# Substitutions in a minibinder against an HTH merR-type domain-containing protein

Target, an HTH merR-type domain-containing protein from Lactobacillaceae: MEEKYSKEDIQDYSDRVHKLMQDLDLSIGIGGLSRTCNVPQSKIRYWEQKGYIRCQKGDKNTSHRYPYSSIIKVELIKSFLNSGYTLTKAAEKAEVFDKTGSLLHRIAKQRFNCIDVINERPAIDMGPLKDDPDKHVYFVDYDGDLEAQIIKKS

Starting minibinder: SILFHFIFYLYLFRVEIIVKEYIDALKKSGEFSDDEIQEKADKLAEKLIRKYMKKAKKLAKELQ

Here is the predicted structure of the unmutated complex.
Amino acid sequence: MEEKYSKEDIQDYSDRVHKLMQDLDLSIGIGGLSRTCNVPQSKIRYWEQKGYIRCQKGDKNTSHRYPYSSIIKVELIKSFLNSGYTLTKAAEKAEVFDKTGSLLHRIAKQRFNCIDVINERPAIDMGPLKDDPDKHVYFVDYDGDLEAQIIKKS
Amino acid sequence: SILFHFIFYLYLFRVEIIVKEYIDALKKSGEFSDDEIQEKADKLAEKLIRKYMKKAKKLAKELQ
Repeated sequence: MEEKYSKEDIQDYSDRVHKLMQDLDLSIGIGGLSRTCNVPQSKIRYWEQKGYIRCQKGDKNTSHRYPYSSIIKVELIKSFLNSGYTLTKAAEKAEVFDKTGSLLHRIAKQRFNCIDVINERPAIDMGPLKDDPDKHVYFVDYDGDLEAQIIKKS
Repeated sequence: SILFHFIFYLYLFRVEIIVKEYIDALKKSGEFSDDEIQEKADKLAEKLIRKYMKKAKKLAKELQ
């Protein structure tokens, strides 16, 4: 089997993916959030006032734009309210889910460093260890079997 | 229940990528102001989010 990619092609592709991941900071306006979730804007503003929904940080601090994950949190709050919980309890439950249920999504956005080649195999560099930044966590693809490895980067 | 929201988090990453590429293409064209680009991006995002929300609900039911 002889499907090799040149080092230059891997590096070019890796650079494109890295830039895309770094630039993912998209938001939706309160109108879009309201329409998508079928929740009145006044209710979204109230939930934001209470700290249950958090707007994305902006230059003016008066702009009400929300990360796309806010759609999921609004839908969770709605779901728990429809199940009979109080707003405070619904928001508490939605927060727990948001922190745990989004973990894979956050791993993809926060830990991806680059695409690489290890032992002539495709690999993803997931970034440095906290206490040993010269060492990175890698996932190396052995014909469909991903293997986690710690690789020292000079 | 929770499976739907987990699946939707994964689809939401895909939506972000698609919308970002659309924004970049519009900027490269030079045809539209930043405000026009944001409006177009918001419309595409709403459409895609609704599409993938439905897909996540269907998949969550199939996996229960």

Nothing was measured experimentally; all structures and binding effects are computational predictions.

## Trial 1: Y9T

The predicted binding call for Y9T was essentially no change, so the starting design remained the current lead. On binder helix 1, Tyr9 had rested against target Ile72, Phe97, Gly101 and Ser102 and hydrogen-bonded to Asp98. The shorter threonine only grazed Ile72 and Phe97, while binder Leu12 picked up target Ile71. The aromatic ring apparently contributed less than its contacts suggested.

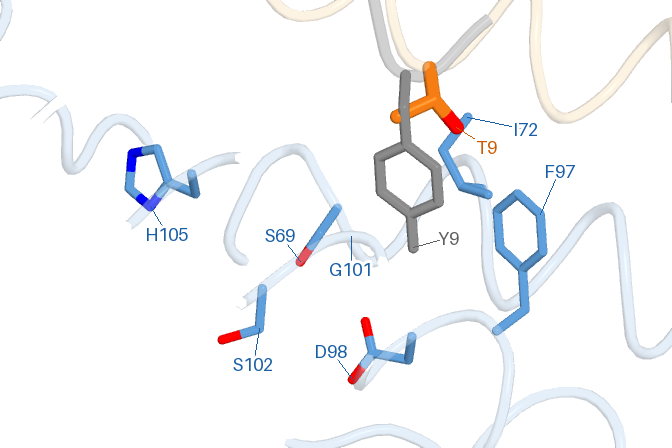
Y9T, with the old side chain in gray, the new one in orange, and target residues including Ile72, Phe97 and Asp98 in blue. Dashes in these pictures mark polar contacts in a single prediction; the text counts only contacts that most of the models share.

## Trial 2: L12W and F13N

Here L12W and F13N were examined together. Predicted binding was diminished, and neither was kept. In the current lead, binder Leu12 contacted target Tyr68 and Ile72, and its helix 1 neighbor Phe13 lay against target Met21, Leu24, His105 and Lys109. The variant could not be placed reliably, leaving its contacts unknown. Crowding by tryptophan or the loss of phenylalanine's nonpolar surface could each have been responsible.

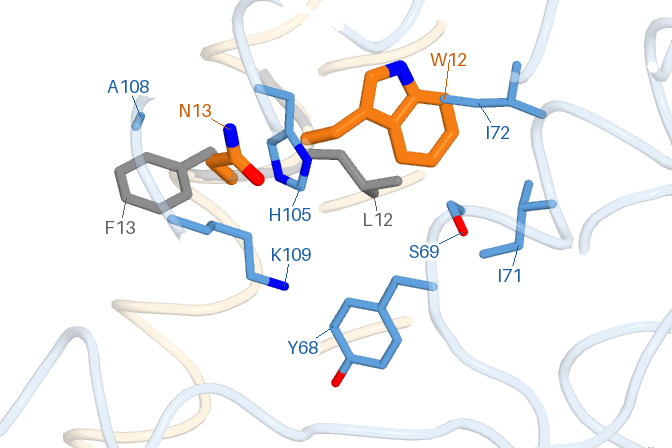
L12W and F13N laid onto the earlier design's pose, with target Tyr68, Ile72, His105 and Lys109.

## Trial 3: I49E

I49E greatly weakened predicted binding and was dropped. Ile49, on binder helix 2, had nestled against target Thr36 and Ile71. The glutamate variant gave no trustworthy bound structure, but a likely explanation was the cost of stripping water from a carboxylate to place it on a largely nonpolar patch.

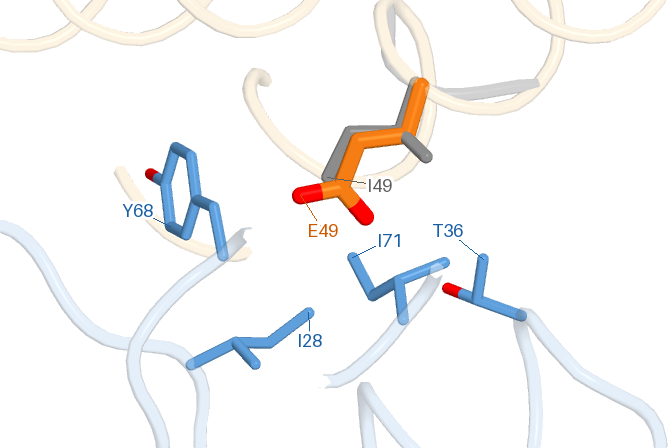
I49E superimposed on the earlier design's pose, with target Ile28, Thr36, Tyr68 and Ile71.

## Trial 4: I17W

For I17W, the computed binding call was no appreciable change, and the current lead stood. Ile17 on binder helix 1 had touched target Leu20, and tryptophan reached Val17 as well. Binder Tyr9 gained a hydrogen bond to the target Gly101 backbone, but binder Phe13 and Gln38 lost contact with target Met21 and Arg65, respectively. These gains and losses may have canceled.

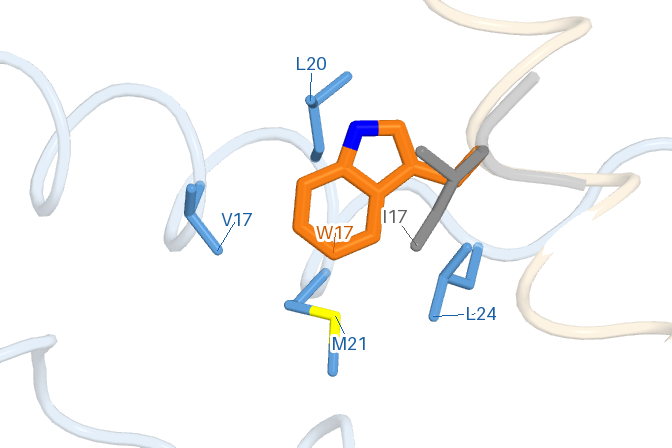
I17W with target Val17, Leu20, Met21 and Leu24.

## Trial 5: M53K

This trial examined M53K. Predicted binding was greatly enhanced, and the variant became the current lead. Met53 on binder helix 2 had simply leaned against target Glu75. Lysine formed a salt bridge with that glutamate and a hydrogen bond to the target Thr36 backbone. Giving the acid a charged partner probably outweighed any repulsion from nearby target Lys78.

On helix 1, binder Tyr9 and Glu16 gained hydrogen bonds to the backbones of target Gly101 and Asp25, respectively, and binder Leu12 traded target Tyr68 for Ile71.

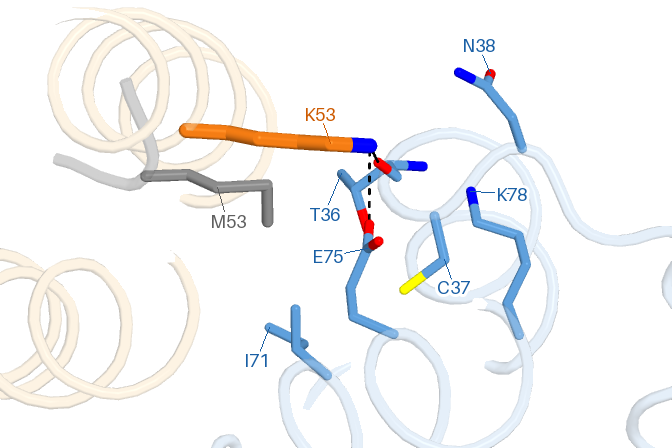
M53K with target Thr36, Glu75 and Lys78.

## Trial 6: A45I and I49Q

Together, A45I and I49Q sharply weakened modelled binding, and both helix 2 substitutions were discarded. Binder Ala45 had only brushed target Tyr68, whereas isoleucine engaged Leu26, Ile28 and Tyr68. Binder Gln49 retained the contacts with target Thr36 and Ile71 and added packing and a hydrogen bond with Tyr68. Helix 1 contacts also shifted, including loss of the bond from binder Tyr9 to target Gly101.

The richer contacts at the substituted positions did not explain the decline. Partial burial of a polar amide would fit the I49E result, but crowding at position 45 could not be excluded.

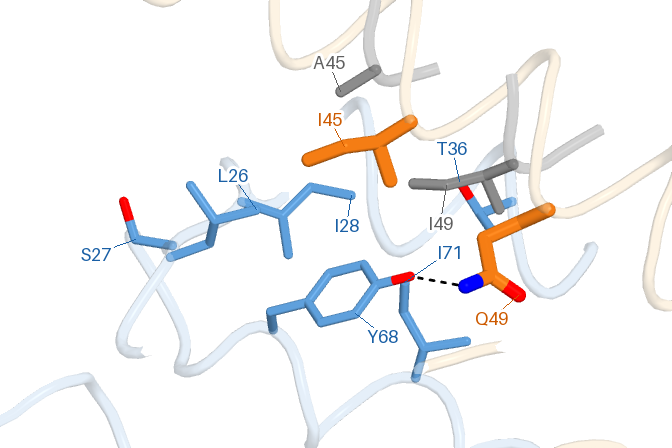
A45I and I49Q with target Leu26, Ile28, Thr36, Tyr68 and Ile71.

## Trial 7: H5F

The predicted call for H5F was no real change in binding, so histidine stayed. His5, early in binder helix 1, lay against target Glu75, Leu76 and Phe97. Phenylalanine kept those neighbors and added Ser79, suggesting that either ring could cover this surface adequately.

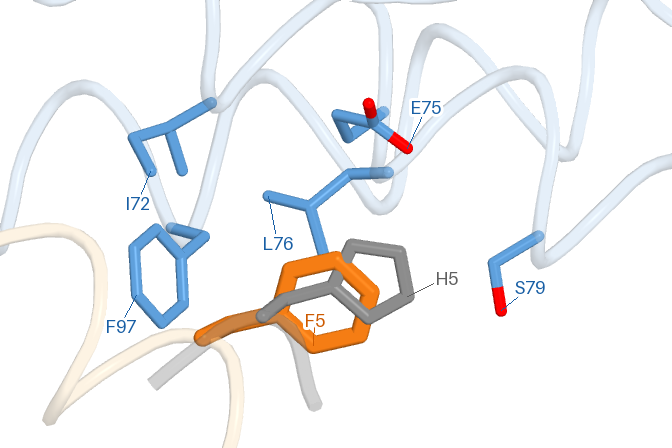
H5F with target Glu75, Leu76, Ser79 and Phe97.

## Trial 8: H5Y and L12F

Here H5Y was examined with L12F. Computed binding was diminished, and the pair was set aside. Binder Tyr5 held on to target Leu76 but lost histidine's contacts with Glu75 and Phe97. Binder Phe12 added target Tyr68 to leucine's partners, Ile71 and Ile72.

Elsewhere, binder Phe8 lost target Ile71, and binder Tyr9 and Glu16 lost their hydrogen bonds to the target backbone, although Tyr9 gained one to target Asp98. The larger rings may have unsettled the seating of helix 1, but neither was tested alone.

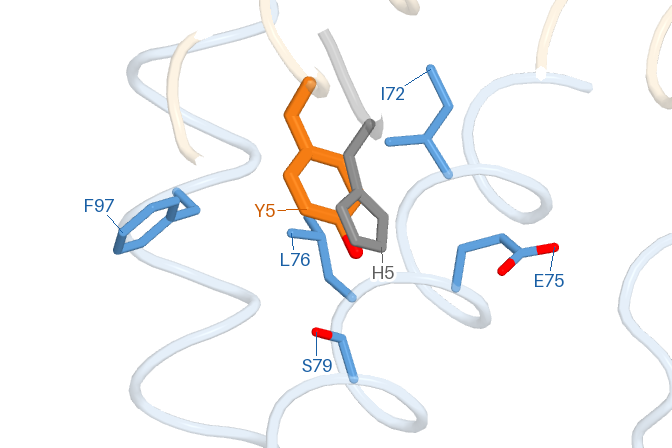
H5Y with target Glu75, Leu76 and Phe97.

## Trial 9: D42T

D42T severely weakened predicted binding and was not retained. Asp42 on binder helix 2 had formed a salt bridge with target Arg65, whereas the neutral threonine found no lasting partner. Binder Ile17 and Lys20 also lost contact with target Leu24 and Leu26, respectively. The charge pair probably helped anchor this end of the interface.

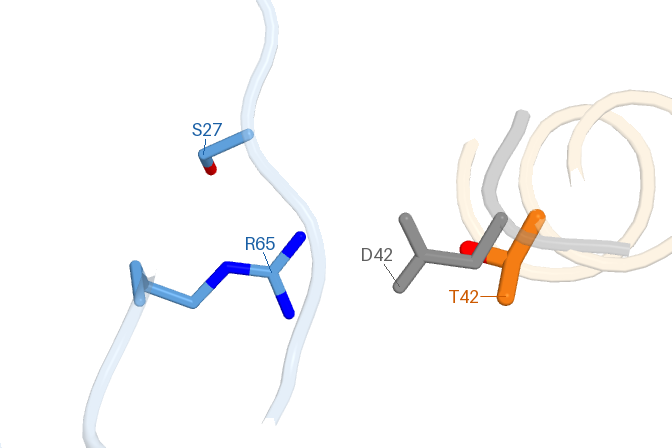
D42T with target Ser27 and Arg65.

## Trial 10: E46Q

The modelled binding call for E46Q was a loss, and the current lead kept its glutamate. Glu46 on binder helix 2 had contacted target Arg35 and Thr36, forming a salt bridge with the arginine. Glutamine sat against target Gly32 and Thr36 and still hydrogen-bonded to Arg35. Because the two side chains are similar in size, the missing charge was the likely cause.

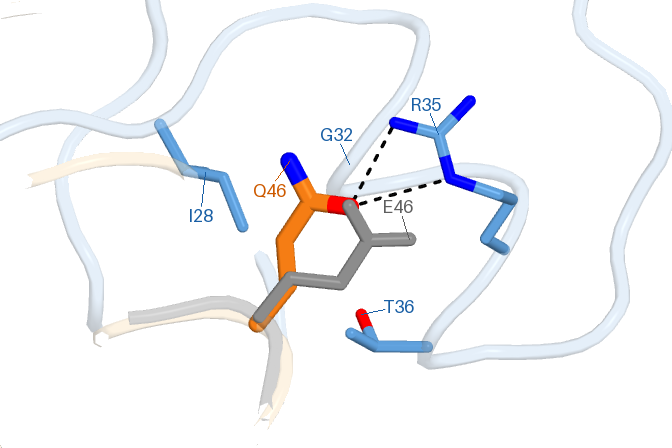
E46Q with target Gly32, Arg35 and Thr36.

## Trial 11: K53Q

K53Q was examined next. Predicted binding was diminished, so lysine stayed. Binder Gln53 offered a neutral hydrogen bond to target Glu75 in place of the salt bridge, and the bond to the target Thr36 backbone disappeared. Removing the like charge beside target Lys78 evidently did not compensate. With both methionine and glutamine ranking below lysine, the position appeared to favor a positive charge.

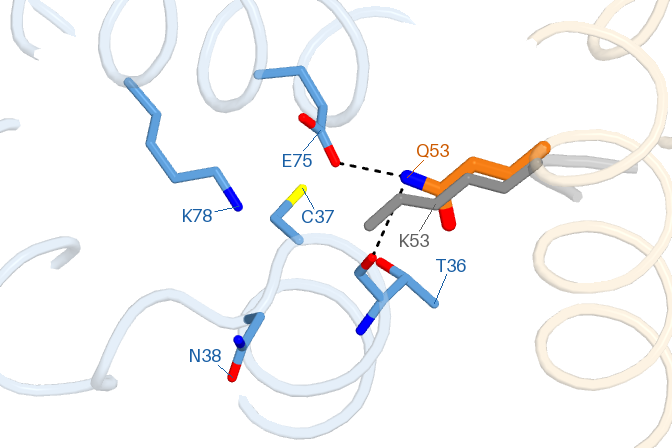
K53Q with target Thr36, Glu75 and Lys78.

## Trial 12: Y9R

Y9R strengthened predicted binding and joined M53K in the current lead. Like tyrosine, binder Arg9 lay along target Ile72 and Gly101 and hydrogen-bonded to the Gly101 backbone. It gave up target Phe97, touched Ser102 and formed a salt bridge with Asp98. Binder His5 also gained hydrogen bonds to target Ser79 and the Glu75 backbone. Since tyrosine and threonine had ranked alike, the gain plausibly came from a charge pairing that neither could supply.

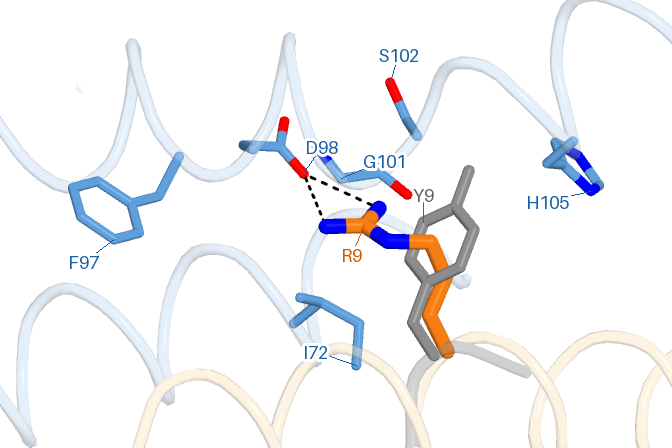
Y9R with target Ile72, Asp98, Gly101 and Ser102.

## Trial 13: L12V and E21L

The computed binding call for L12V with E21L was a gain, and both helix 1 substitutions entered the current lead. Binder Val12 preserved leucine's contacts with target Ile71 and Ile72 and added Tyr68, while binder Phe8 reached target Glu75. Binder Glu21 had made no persistent contact, and its leucine replacement only skimmed target Leu20.

A compact residue at position 12 may have let the helix settle better, consistent with the losses in variants carrying tryptophan or phenylalanine there. However, E21L also removed a charge, and the benefit could not be assigned to either substitution.

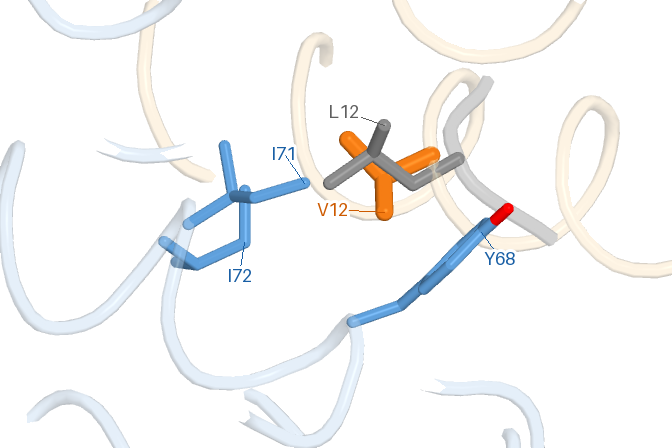
L12V with target Tyr68, Ile71 and Ile72.

## Trial 14: E16M

Here E16M was examined. Modelled binding was diminished, and the substitution was dropped. Glu16 on binder helix 1 had fitted against target Leu24, Leu26 and Tyr68 while hydrogen-bonding to the Leu26 backbone. Methionine kept the same neighbors without that bond. Binder Val12 and Ile23 also lost target Ile71 and Leu26, respectively. Despite the nonpolar surroundings, a good acceptor for the target backbone seemed to matter.

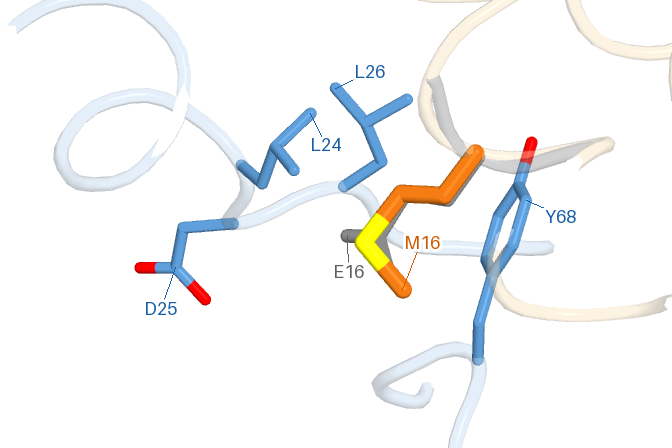
E16M with target Leu24, Asp25, Leu26 and Tyr68.

## Trial 15: E46D

E46D left predicted binding about unchanged and was not adopted. The shorter binder Asp46 lost glutamate's packing against target Gly32 and Thr36 but maintained the salt bridge with Arg35, against which binder Arg50 now also rested. Taken with E46Q, this suggested that charge mattered more than length at position 46.

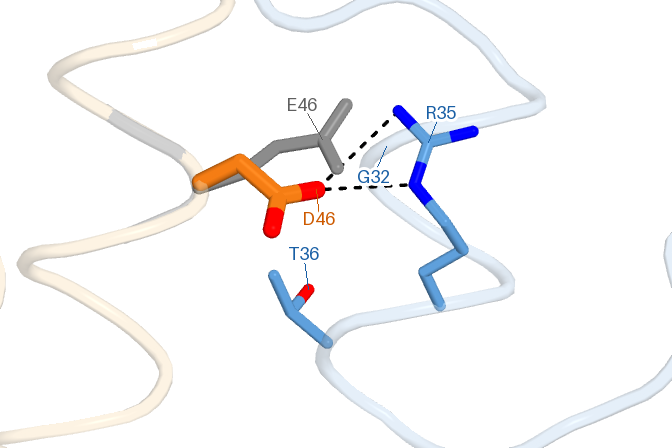
E46D with target Gly32, Arg35 and Thr36.

## Trial 16: H5F

On the updated current lead, the predicted binding call for H5F was again essentially no change, and histidine was retained. Binder His5 now touched target Glu75 and Leu76, with hydrogen bonds to Ser79 and the Glu75 backbone. Phenylalanine covered the same residues without those bonds, and binder Phe8 lost target Glu75. The hydrogen bonds may have offered little net advantage over nonpolar packing.

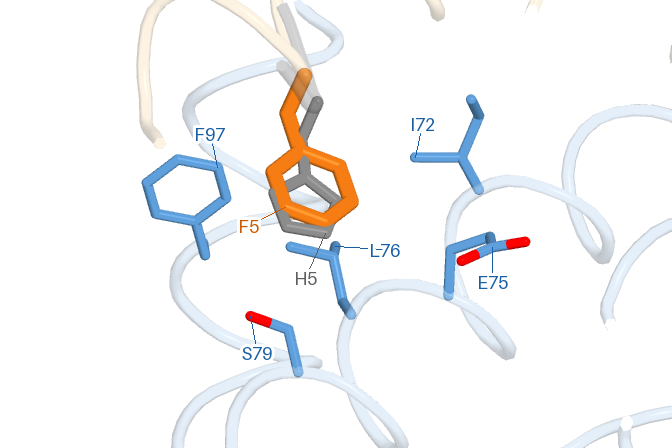
H5F with target Glu75, Leu76 and Ser79.

## The resulting design

The best design overall came from trial 13 and carried Y9R, L12V, E21L and M53K. It ranked far above the start in predicted binding, and its interface was modelled with confidence.

Final sequence: SILFHFIFRLYVFRVEIIVKLYIDALKKSGEFSDDEIQEKADKLAEKLIRKYKKKAKKLAKELQ

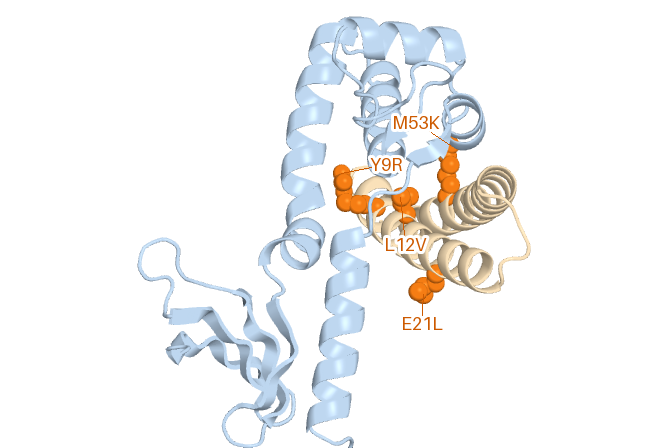
The whole final complex, with the target in pale blue, the binder in pale orange and side chains that differ from the start as orange spheres.

## What the target wants from a binder

The predictions favored complementary charges: lysine at binder position 53 for target Glu75, arginine at 9 for target Asp98, aspartate at 42 for target Arg65, and either acid at 46 for target Arg35. Neutral alternatives ranked lower at each, most strikingly threonine at 42 and methionine at 53. Glutamate was also preferred to methionine at binder position 16, where it could bond to the target backbone.

Between these polar anchors, the favored designs covered target Tyr68, Ile71 and Ile72 with nonpolar binder residues Phe8, Val12 and Ile49. The predictions argued against an acid at 49 and, less firmly because the substitutions were paired, against glutamine there, large rings at 12 or asparagine in place of binder Phe13. Phenylalanine at binder position 5 and tryptophan at 17 were tolerated without benefit. Overall, predicted binding tracked matched chemistry better than it tracked added contact.